Scientist: The target is a pyrin domain-containing protein from Durocryptodira: MEKTVTDLLLETLEELGKDDLKRFKWKLKEIKVENQYNNIPWGKLETARPVDVAKELLNYYGEHYRVEVTIQVLRSIHRRDLTDRLTKATQAGKGVTKFFPHT

The starting nanobody, numbered sequentially along the chain, is: DVQLVESGGGLVHPGGSLRLSCAASGRTSGIQAMGWFRQAPGKDREFVAAISQSFDIKYYADSVQGRFTISRDNDKNSVYLQMNSLKPEDTAVYYCAAAVLINPGNPNSLKTYWGRGTQVTVSS

Predicted structure:
């Protein structure tokens, strides 16, 4: 069975240690997003497990933008290993990136 | 209604460089990403590179990783493809593409707009 975008995001978040997950959540709360979106409030992130964070990403940013947000937050906490891996995984196969769904 | 105009194609020797440009005009406010595809004679069109609107996240096909660099200007309506270390297998028509959200409230309403293409030929 092929991994979903949700599965990829969850696996990525689960690889963060306790300190990096805390940094991820704090940066996620403060990230500047496009005007049509609202930031996830700290109250939903403070005690969130990786699975909860993945759910809130989908809830607040939807199917496509959550990937962009996640990559940018990982970039801001200096986890380039995870950034590079997630970028590659979400561009693999034409349908995973979602930018050009009918190409 | 987005119009895309490519420029910068040409003939170069193997190992050479070219810089492609693409200018977007029209209803550009809905652009979510811009990028490049290419099509060689008798082959399917293939993805080359893309850059996202929000965070300038750059995506590359494996075949060009490390040799090509996508970028864009400050107004985000023009993208560039710097192509270094060109090989004969890079010979193709290069098409600019824009992914545009045609219904702002519907994230599944992405439509791809294409330019006319610009020829790149890498030959001895």
């Amino acid at each position: 069975m092929e991994k979903t975008v949700t599965d990829l995001l969850l696996e990525t978040l689960e690889e963060l240690g306790k300190d990096d997950l805390k940094r991820f959540k704090w940066k996620l709360k403060e990230i500047k997003v496009e005007n049509q979106y609202n930031n996830i409030p700290w109250g939903k992130l403070e005690t969130a497990r990786p699975v909860d964070v993945a759910k809130e990403l989908l809830n607040y940013y939807g199917e496509h933008y959550r990937v962009e947000v996640t990559i940018q937050v990982l970039r801001s906490i200096h986890r380039r290993d995870l950034t590079d891996r997630l970028t590659k995984a979400t561009q693999a196969g034409k349908g995973v990136t979602k930018f050009f769904p009918h190409t | 209604d987005v119009q895309l105009v490519e420029s910068g194609g040409g003939l170069v020797h193997p190992g050479g460089s070219l810089r492609l440009s693409c200018a977007a005009s029209g209803r550009t406010s809905g652009i979510q990403a811009m990028g490049w595809f290419r099509q060689a004679p008798g082959k399917d069109r293939e993805f080359v590179a893309a850059i996202s609107q929000s965070f300038d996240i750059k995506y590359y096909a494996d075949s060009v990783q490390g040799r090509f660099t996508i970028s864009r200007d400050n107004d985000k309506n023009s993208v560039y493809l710097q192509m270094n270390s060109l090989k004969p297998e890079d010979t193709a028509v290069y098409y600019c593409a824009a992914a545009v959200l045609i219904n702002p409230g519907n994230p599944n309403s992405l439509k791809t707009y294409w330019g006319r293409g610009t020829q790149v030929t890498v030959s001895s």

Every structure and outcome here comes from a computer prediction, with nothing measured at the bench.

What does Tyr59Ser/Ala97Met do to the nanobody?

Colleague: Tyr59, in CDR2, hydrogen-bonds to target Glu68 and lies against Thr87, Gln91 and Phe99, while Ala97, in CDR3, touches target Phe100. The mutant ranks far worse, with no reliable binding pose. Losing the aromatic ring or crowding Phe100 could each be responsible.

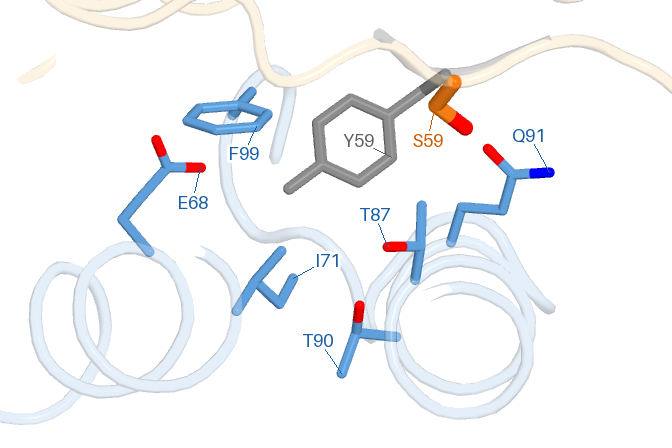
Tyr59Ser is overlaid on the earlier pose near target Glu68, Thr87, Gln91 and Phe99, with the old side chain gray, the new one orange and target residues blue. Here and below, any dashes link polar atoms that lie close in one sampled model; the discussion ignores those that don't recur across predictions.

Scientist: What about Ser54Tyr/Ile57Tyr, both in CDR2?

Colleague: Ser54 hydrogen-bonds to target Glu34 and touches Tyr65, and Ile57 rests on target Glu68 and Ile71. This pair is expected to hurt badly. The model cannot place the nanobody with confidence, perhaps because the rings need more room than the loop has.

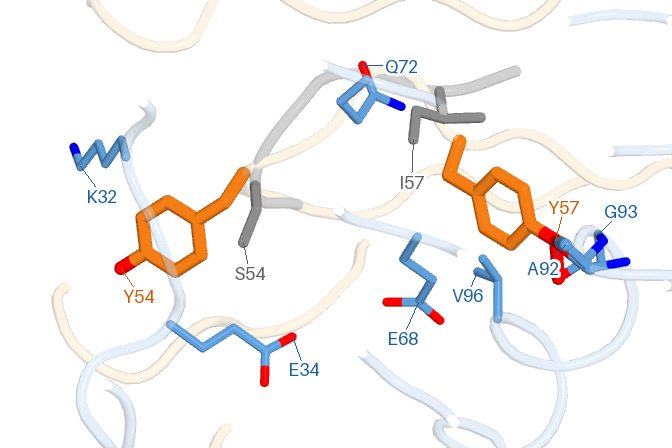
Ser54Tyr and Ile57Tyr are shown with target Lys32, Glu34, Glu68 and Gln72.

Scientist: And Gly35Asp on its own?

Colleague: Gly35, in CDR1, only grazes target Phe100. The mutant ranks worse, and its pose is uncertain. A charged side chain is probably hard to accommodate so near a hydrophobic contact.

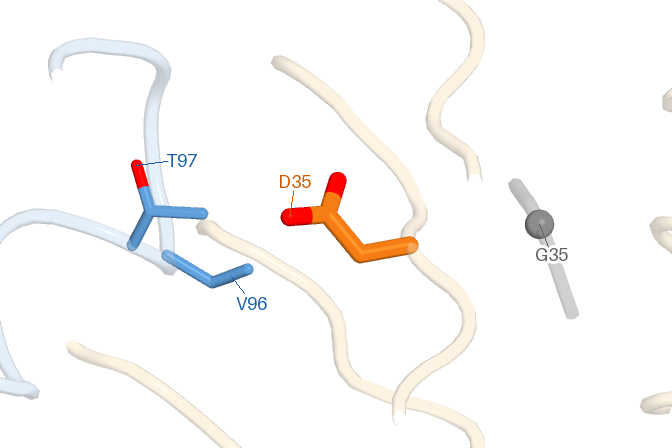
Gly35Asp is shown with target Val96 and Thr97.

Scientist: How does Ser54Trp/Tyr59Phe fare?

Colleague: It replaces the serine bonded to target Glu34 and the tyrosine bonded to target Glu68. It ranks far worse, without a dependable pose. Both hydroxyls disappear and position 54 becomes much bulkier, so I can't assign the damage to either replacement.

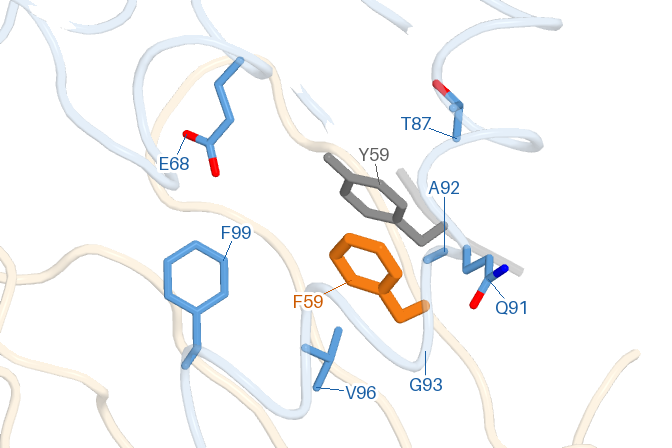
Tyr59Phe is shown with target Glu68, Thr87, Gln91 and Phe99.

Scientist: Suppose we combine Gly35Gln/Ser54Phe.

Colleague: The parent sequence has glycine at the edge of target Phe100 and serine against target Glu34 and Tyr65. The combination is expected to hurt, and no convincing pose emerges. Both sites may be short of space, though their effects are not separated here.

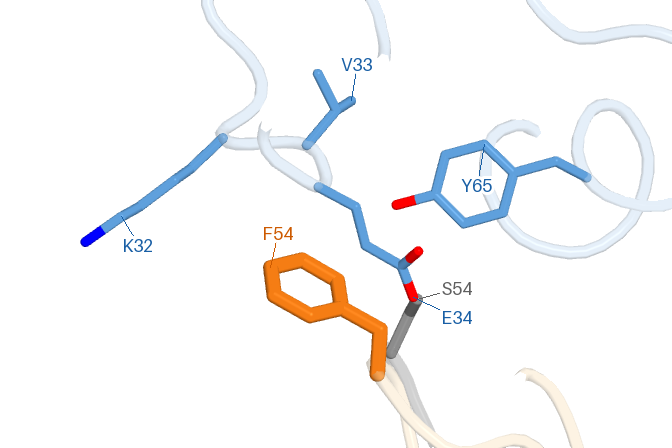
Ser54Phe is shown with target Lys32, Val33, Glu34 and Tyr65.

Scientist: What happens with Ser52Gln/Lys58Thr/Tyr59Gly/Pro107Gly?

Colleague: In CDR2, Ser52 and Tyr59 both hydrogen-bond to target Glu68 and touch Phe99. Lys58 just brushes target Thr87, as Pro107 in CDR3 does target His64. The mutant ranks far worse and has no trustworthy pose. Stripping the ring from position 59 is a plausible cause, but the new glycines could also loosen the loops.

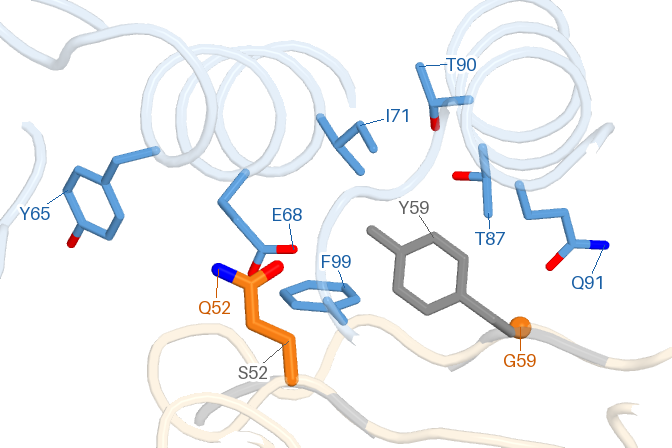
Tyr59Gly and Ser52Gln are overlaid on the earlier pose with target Tyr65, Glu68, Thr87, Gln91 and Phe99.

Scientist: And Phe55Tyr/Ala99Tyr?

Colleague: Phe55, in CDR2, nestles among target Ile31, Tyr65, Glu68, Val69 and Gln72, and its backbone hydrogen-bonds to Arg75. Ala99, in CDR3, meets target Phe99 and Phe100. This is expected to hurt a great deal, and the pose becomes unreliable. An added hydroxyl may not suit the pocket around Phe55, or a ring may not fit where alanine sat.

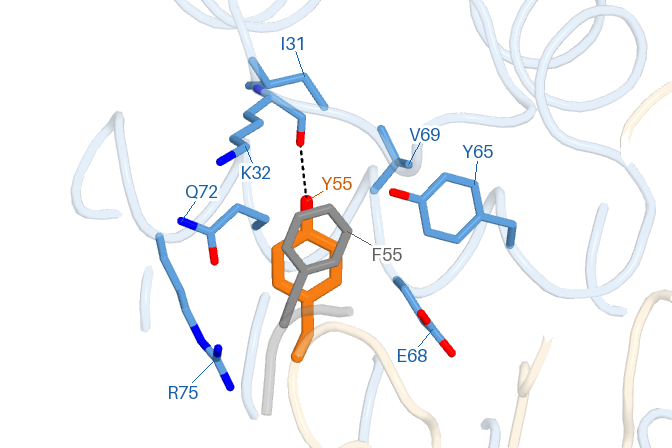
Phe55Tyr is shown with target Ile31, Tyr65, Glu68, Val69, Gln72 and Arg75.

Scientist: What does Phe55Lys/Asp56Ile give?

Colleague: Phe55 fills that pocket, while its neighbor Asp56 has no consistent contact with the target. The result ranks far worse, with no clear placement. Lysine likely makes a poor substitute for a ring beside target Ile31 and Val69, although the replacement at 56 may contribute.

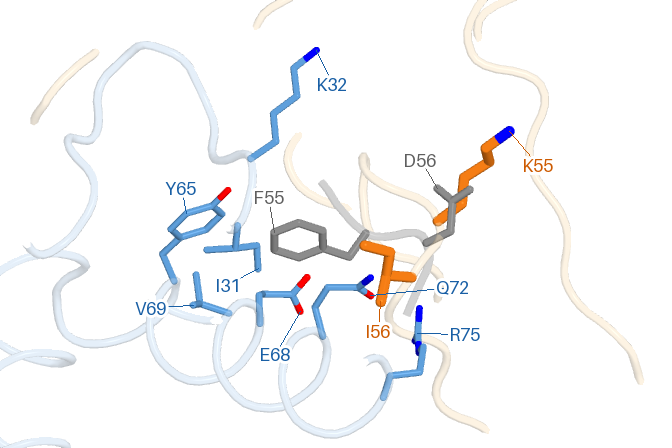
Phe55Lys and Asp56Ile are overlaid on the earlier pose with target Ile31, Tyr65, Val69 and Arg75.

Scientist: Then what about Asp56Thr alone?

Colleague: Asp56 sits in CDR2 without a lasting hold on the target. The mutant ranks worse, and the model is unsure of its pose. Contacts don't explain this; aspartate may support the turn that presents Phe55.

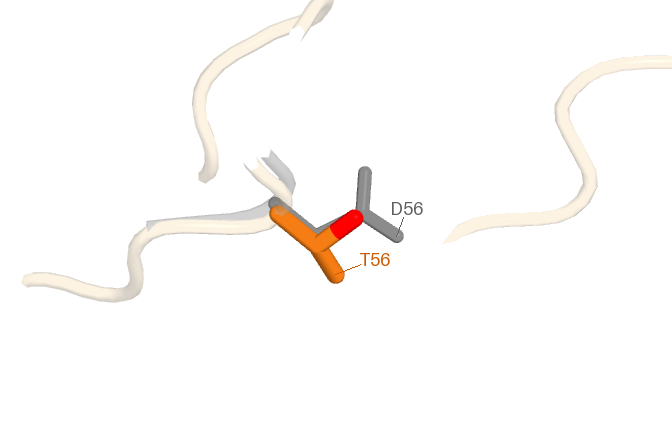
Asp56Thr is overlaid on the earlier pose, with no target residue near enough to draw.

Scientist: How about Ser52Val/Phe55Leu?

Colleague: Ser52 bonds to target Glu68, and Phe55 lies against target Tyr65 and its neighbors. Together these are expected to hurt severely, leaving no credible pose. Valine cannot supply the side-chain hydrogen bond, and leucine may fill the pocket less well than a flat ring.

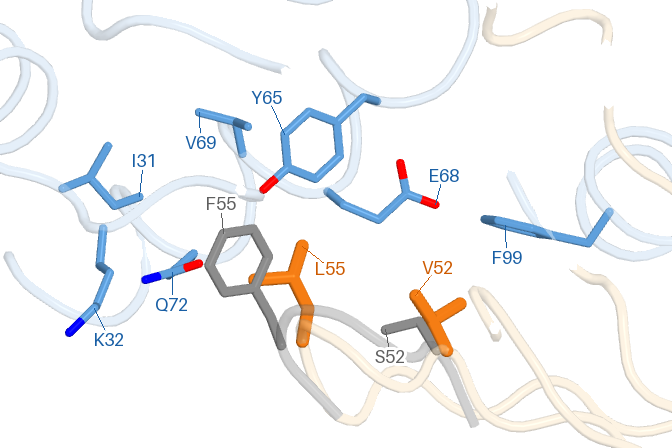
Ser52Val and Phe55Leu are shown with target Ile31, Tyr65, Glu68, Val69 and Phe99.

Scientist: And Ser54Asp?

Colleague: Here the serine hydroxyl bonds to target Glu34. The mutant ranks worse, with the pose in doubt. Aspartate would put a negative charge beside that glutamate. Taken with the aromatic replacements, this suggests the site prefers something small, neutral and polar.

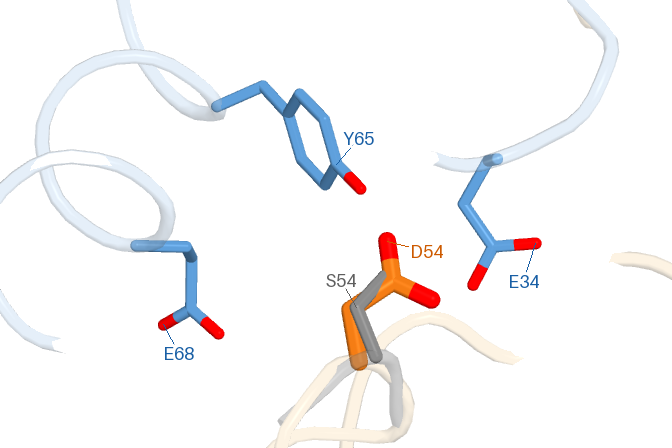
Ser54Asp is overlaid on the earlier pose with target Glu34, Tyr65 and Glu68.

Scientist: What does Ala33Thr do?

Colleague: Ala33, in CDR1, touches target Phe99. The mutant ranks better and becomes the parent sequence. Thr33 hydrogen-bonds to target Glu68 and lies against Phe100, so its hydroxyl and methyl both find partners, and a somewhat larger side chain probably fills the space better.

Elsewhere, nanobody Gln32 gains a bond to target Tyr37, Ala50 reaches target Phe100, and Tyr59 reaches target Thr90. Ala99 leaves target Phe99, and Ser52 and Tyr59 both lose their bonds to target Glu68, so those bonds appear dispensable in this setting.

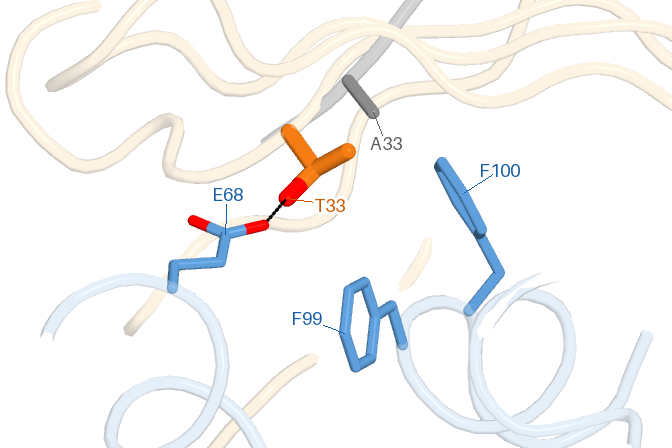
Ala33Thr is shown with target Glu68, Phe99 and Phe100.

Scientist: From there, what about Gln32Ser?

Colleague: Gln32, in CDR1, now has that hydrogen bond to target Tyr37. The replacement is expected to hurt. Ser32 makes no regular contact, and Thr33 loses its bond to target Glu68. Serine is probably too short to reach the target.

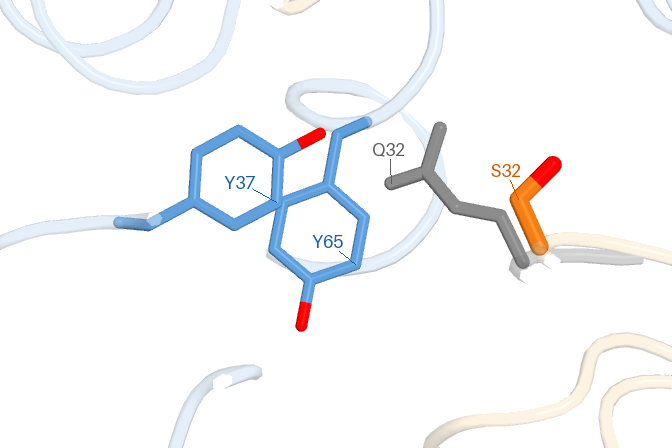
Gln32Ser is shown with target Tyr37 and Tyr65.

Scientist: And Thr33Leu/Tyr59Trp?

Colleague: Thr33 contacts target Glu68 and Phe100, while Tyr59 spans target Thr87, Thr90, Gln91, Val96 and Phe99. The pair is expected to help, and both carry forward into the parent sequence. Leu33 gives up the Glu68 bond but rests on both target Phe99 and Phe100. Trp59 keeps the tyrosine's packing and hydrogen-bonds to target Thr90, while nanobody Gln65 loses a bond to target Gln91. Fuller hydrophobic coverage may explain the gain, though neither replacement can claim it alone.

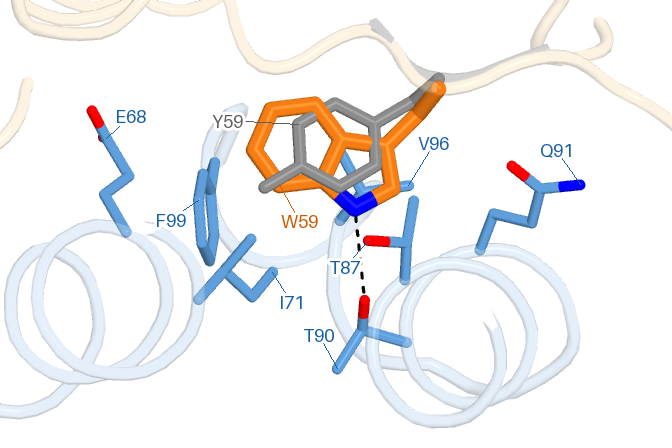
Tyr59Trp is shown with target Thr87, Thr90, Gln91, Val96 and Phe99.

Scientist: What comes of Gly30Ser?

Colleague: Gly30, in CDR1, has no persistent target contact. The mutant ranks about the same, so the parent sequence keeps glycine. Serine doesn't engage the target either, which probably explains the lack of effect.

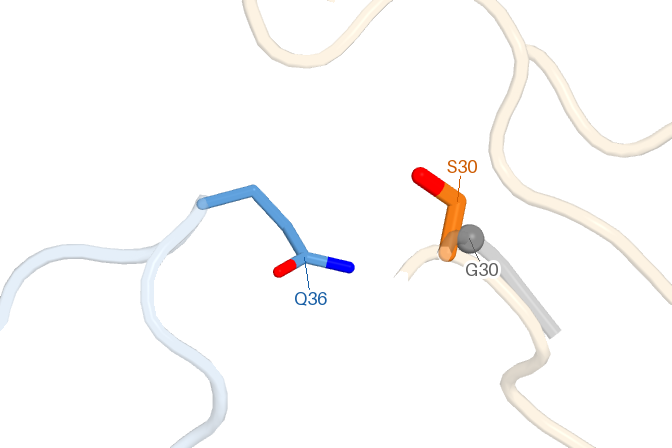
Gly30Ser is shown with target Gln36.

Scientist: How does Leu33Tyr/Asp56Pro/Ala99Tyr/Asn108Thr do?

Colleague: Leu33 covers target Phe99 and Phe100, Asp56 now skims target Arg75, and Ala99 touches target Phe100. Asn108, in CDR3, lies against target Glu63 and bonds to its backbone. The mutant ranks far worse.

Both new tyrosines contact target His64 and Phe100, with Tyr33 also touching Glu68 and Phe99. Pro56 makes a backbone bond to target Arg75 as Phe55 loses its own, and Thr108 has no firm contact. Nanobody Ser52 leaves target Glu68 and Leu110 leaves target Pro101, while Arg45 meets target Thr103. The rings may crowd the same patch and shift the interface, so added contacts need not mean a better fit.

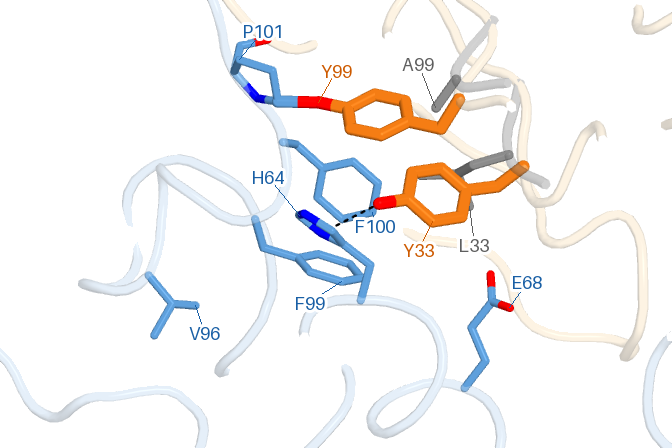
Leu33Tyr and Ala99Tyr are shown with target His64, Glu68, Phe99 and Phe100.

Scientist: What about Gln32Leu/Ile102Arg/Pro104Gly/Asn108Arg?

Colleague: Gln32 bonds to target Tyr37 and touches Tyr65. In CDR3, Ile102 has no stable contact, Pro104 grazes target Gln36, and Asn108 holds target Glu63. This mutant ranks better, and the parent sequence takes all four replacements.

Leu32 keeps the Tyr65 contact without the Tyr37 bond, suggesting that reach matters more than polarity there. Arg108 lies along target Gln36 and bonds to its backbone, while Arg102 and Gly104 make no sustained contact. Nanobody Leu33 gains target His64, Thr112 bonds to the backbone of target Phe99, and Trp114 meets target Phe100. Packing is lost between Ala50 and target Phe100, Ser54 and target Glu34, and Trp59 and target Phe99. CDR3 may settle more favorably, but no single replacement is isolated.

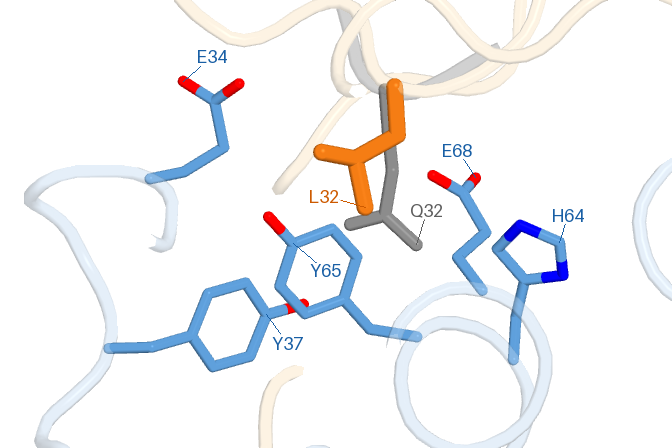
Gln32Leu is shown with target Glu34, Tyr37, His64 and Tyr65.

Scientist: And Val100Met?

Colleague: The nanobody's Val100, in CDR3, makes no steady contact. The ranking is essentially unchanged, and valine stays. Methionine finds no partner on the target either, so its extra length seems to offer nothing.

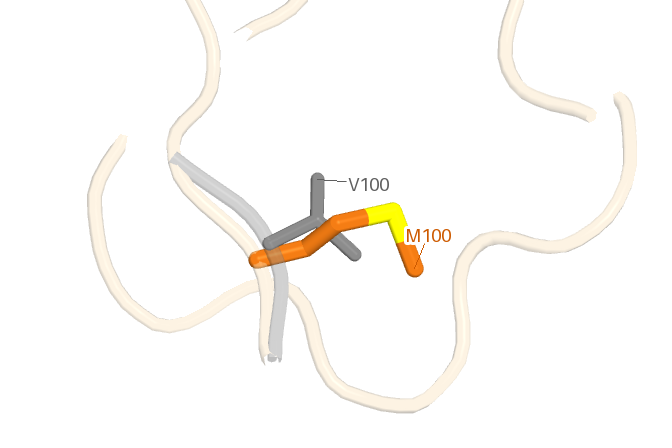
Val100Met is shown, with no target residue close enough to draw.

Scientist: Which design ranks best overall?

Colleague: The one carrying Gln32Leu/Ala33Leu/Tyr59Trp/Ile102Arg/Pro104Gly/Asn108Arg. It ranks far better than the start, and its interface is predicted with confidence.

Its sequence is: DVQLVESGGGLVHPGGSLRLSCAASGRTSGILLMGWFRQAPGKDREFVAAISQSFDIKWYADSVQGRFTISRDNDKNSVYLQMNSLKPEDTAVYYCAAAVLRNGGNPRSLKTYWGRGTQVTVSS

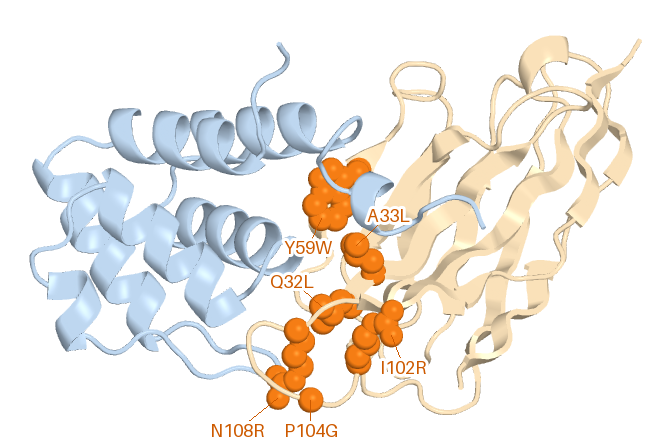
The whole final complex is shown with the target pale blue, the nanobody pale orange and the side chains that differ from the start as orange spheres.

Scientist: So what does this target want from a binder?

Colleague: The predictions favor a CDR2 that keeps Phe55 in the pocket around target Ile31, Tyr65 and Val69, with Ile57 against target Glu68 and Ile71. They favor small hydroxyl side chains nearby: Ser52 for target Glu68, and Ser54 for target Glu34 and Tyr65. Position 59 suits a large aromatic that can donate a hydrogen bond, with tryptophan meeting target Thr87, Thr90, Gln91 and Val96.

Target Phe100 is the other hub, surrounded by nanobody Leu33, Phe37, Ala97, Ala99, Thr112 and Trp114. The predictions favor a medium-sized side chain at 33 and small ones at 97 and 99. At the edge, the best design has Leu32 on target Tyr65 and Arg108 on target Gln36.

They disfavor aspartate at 35 or 54, serine at 32 and threonine at 56, each of which ranks worse alone. Rings at 54 or 99, replacing Phe55 and shrinking position 59 also look best avoided, though that evidence comes only from combined replacements.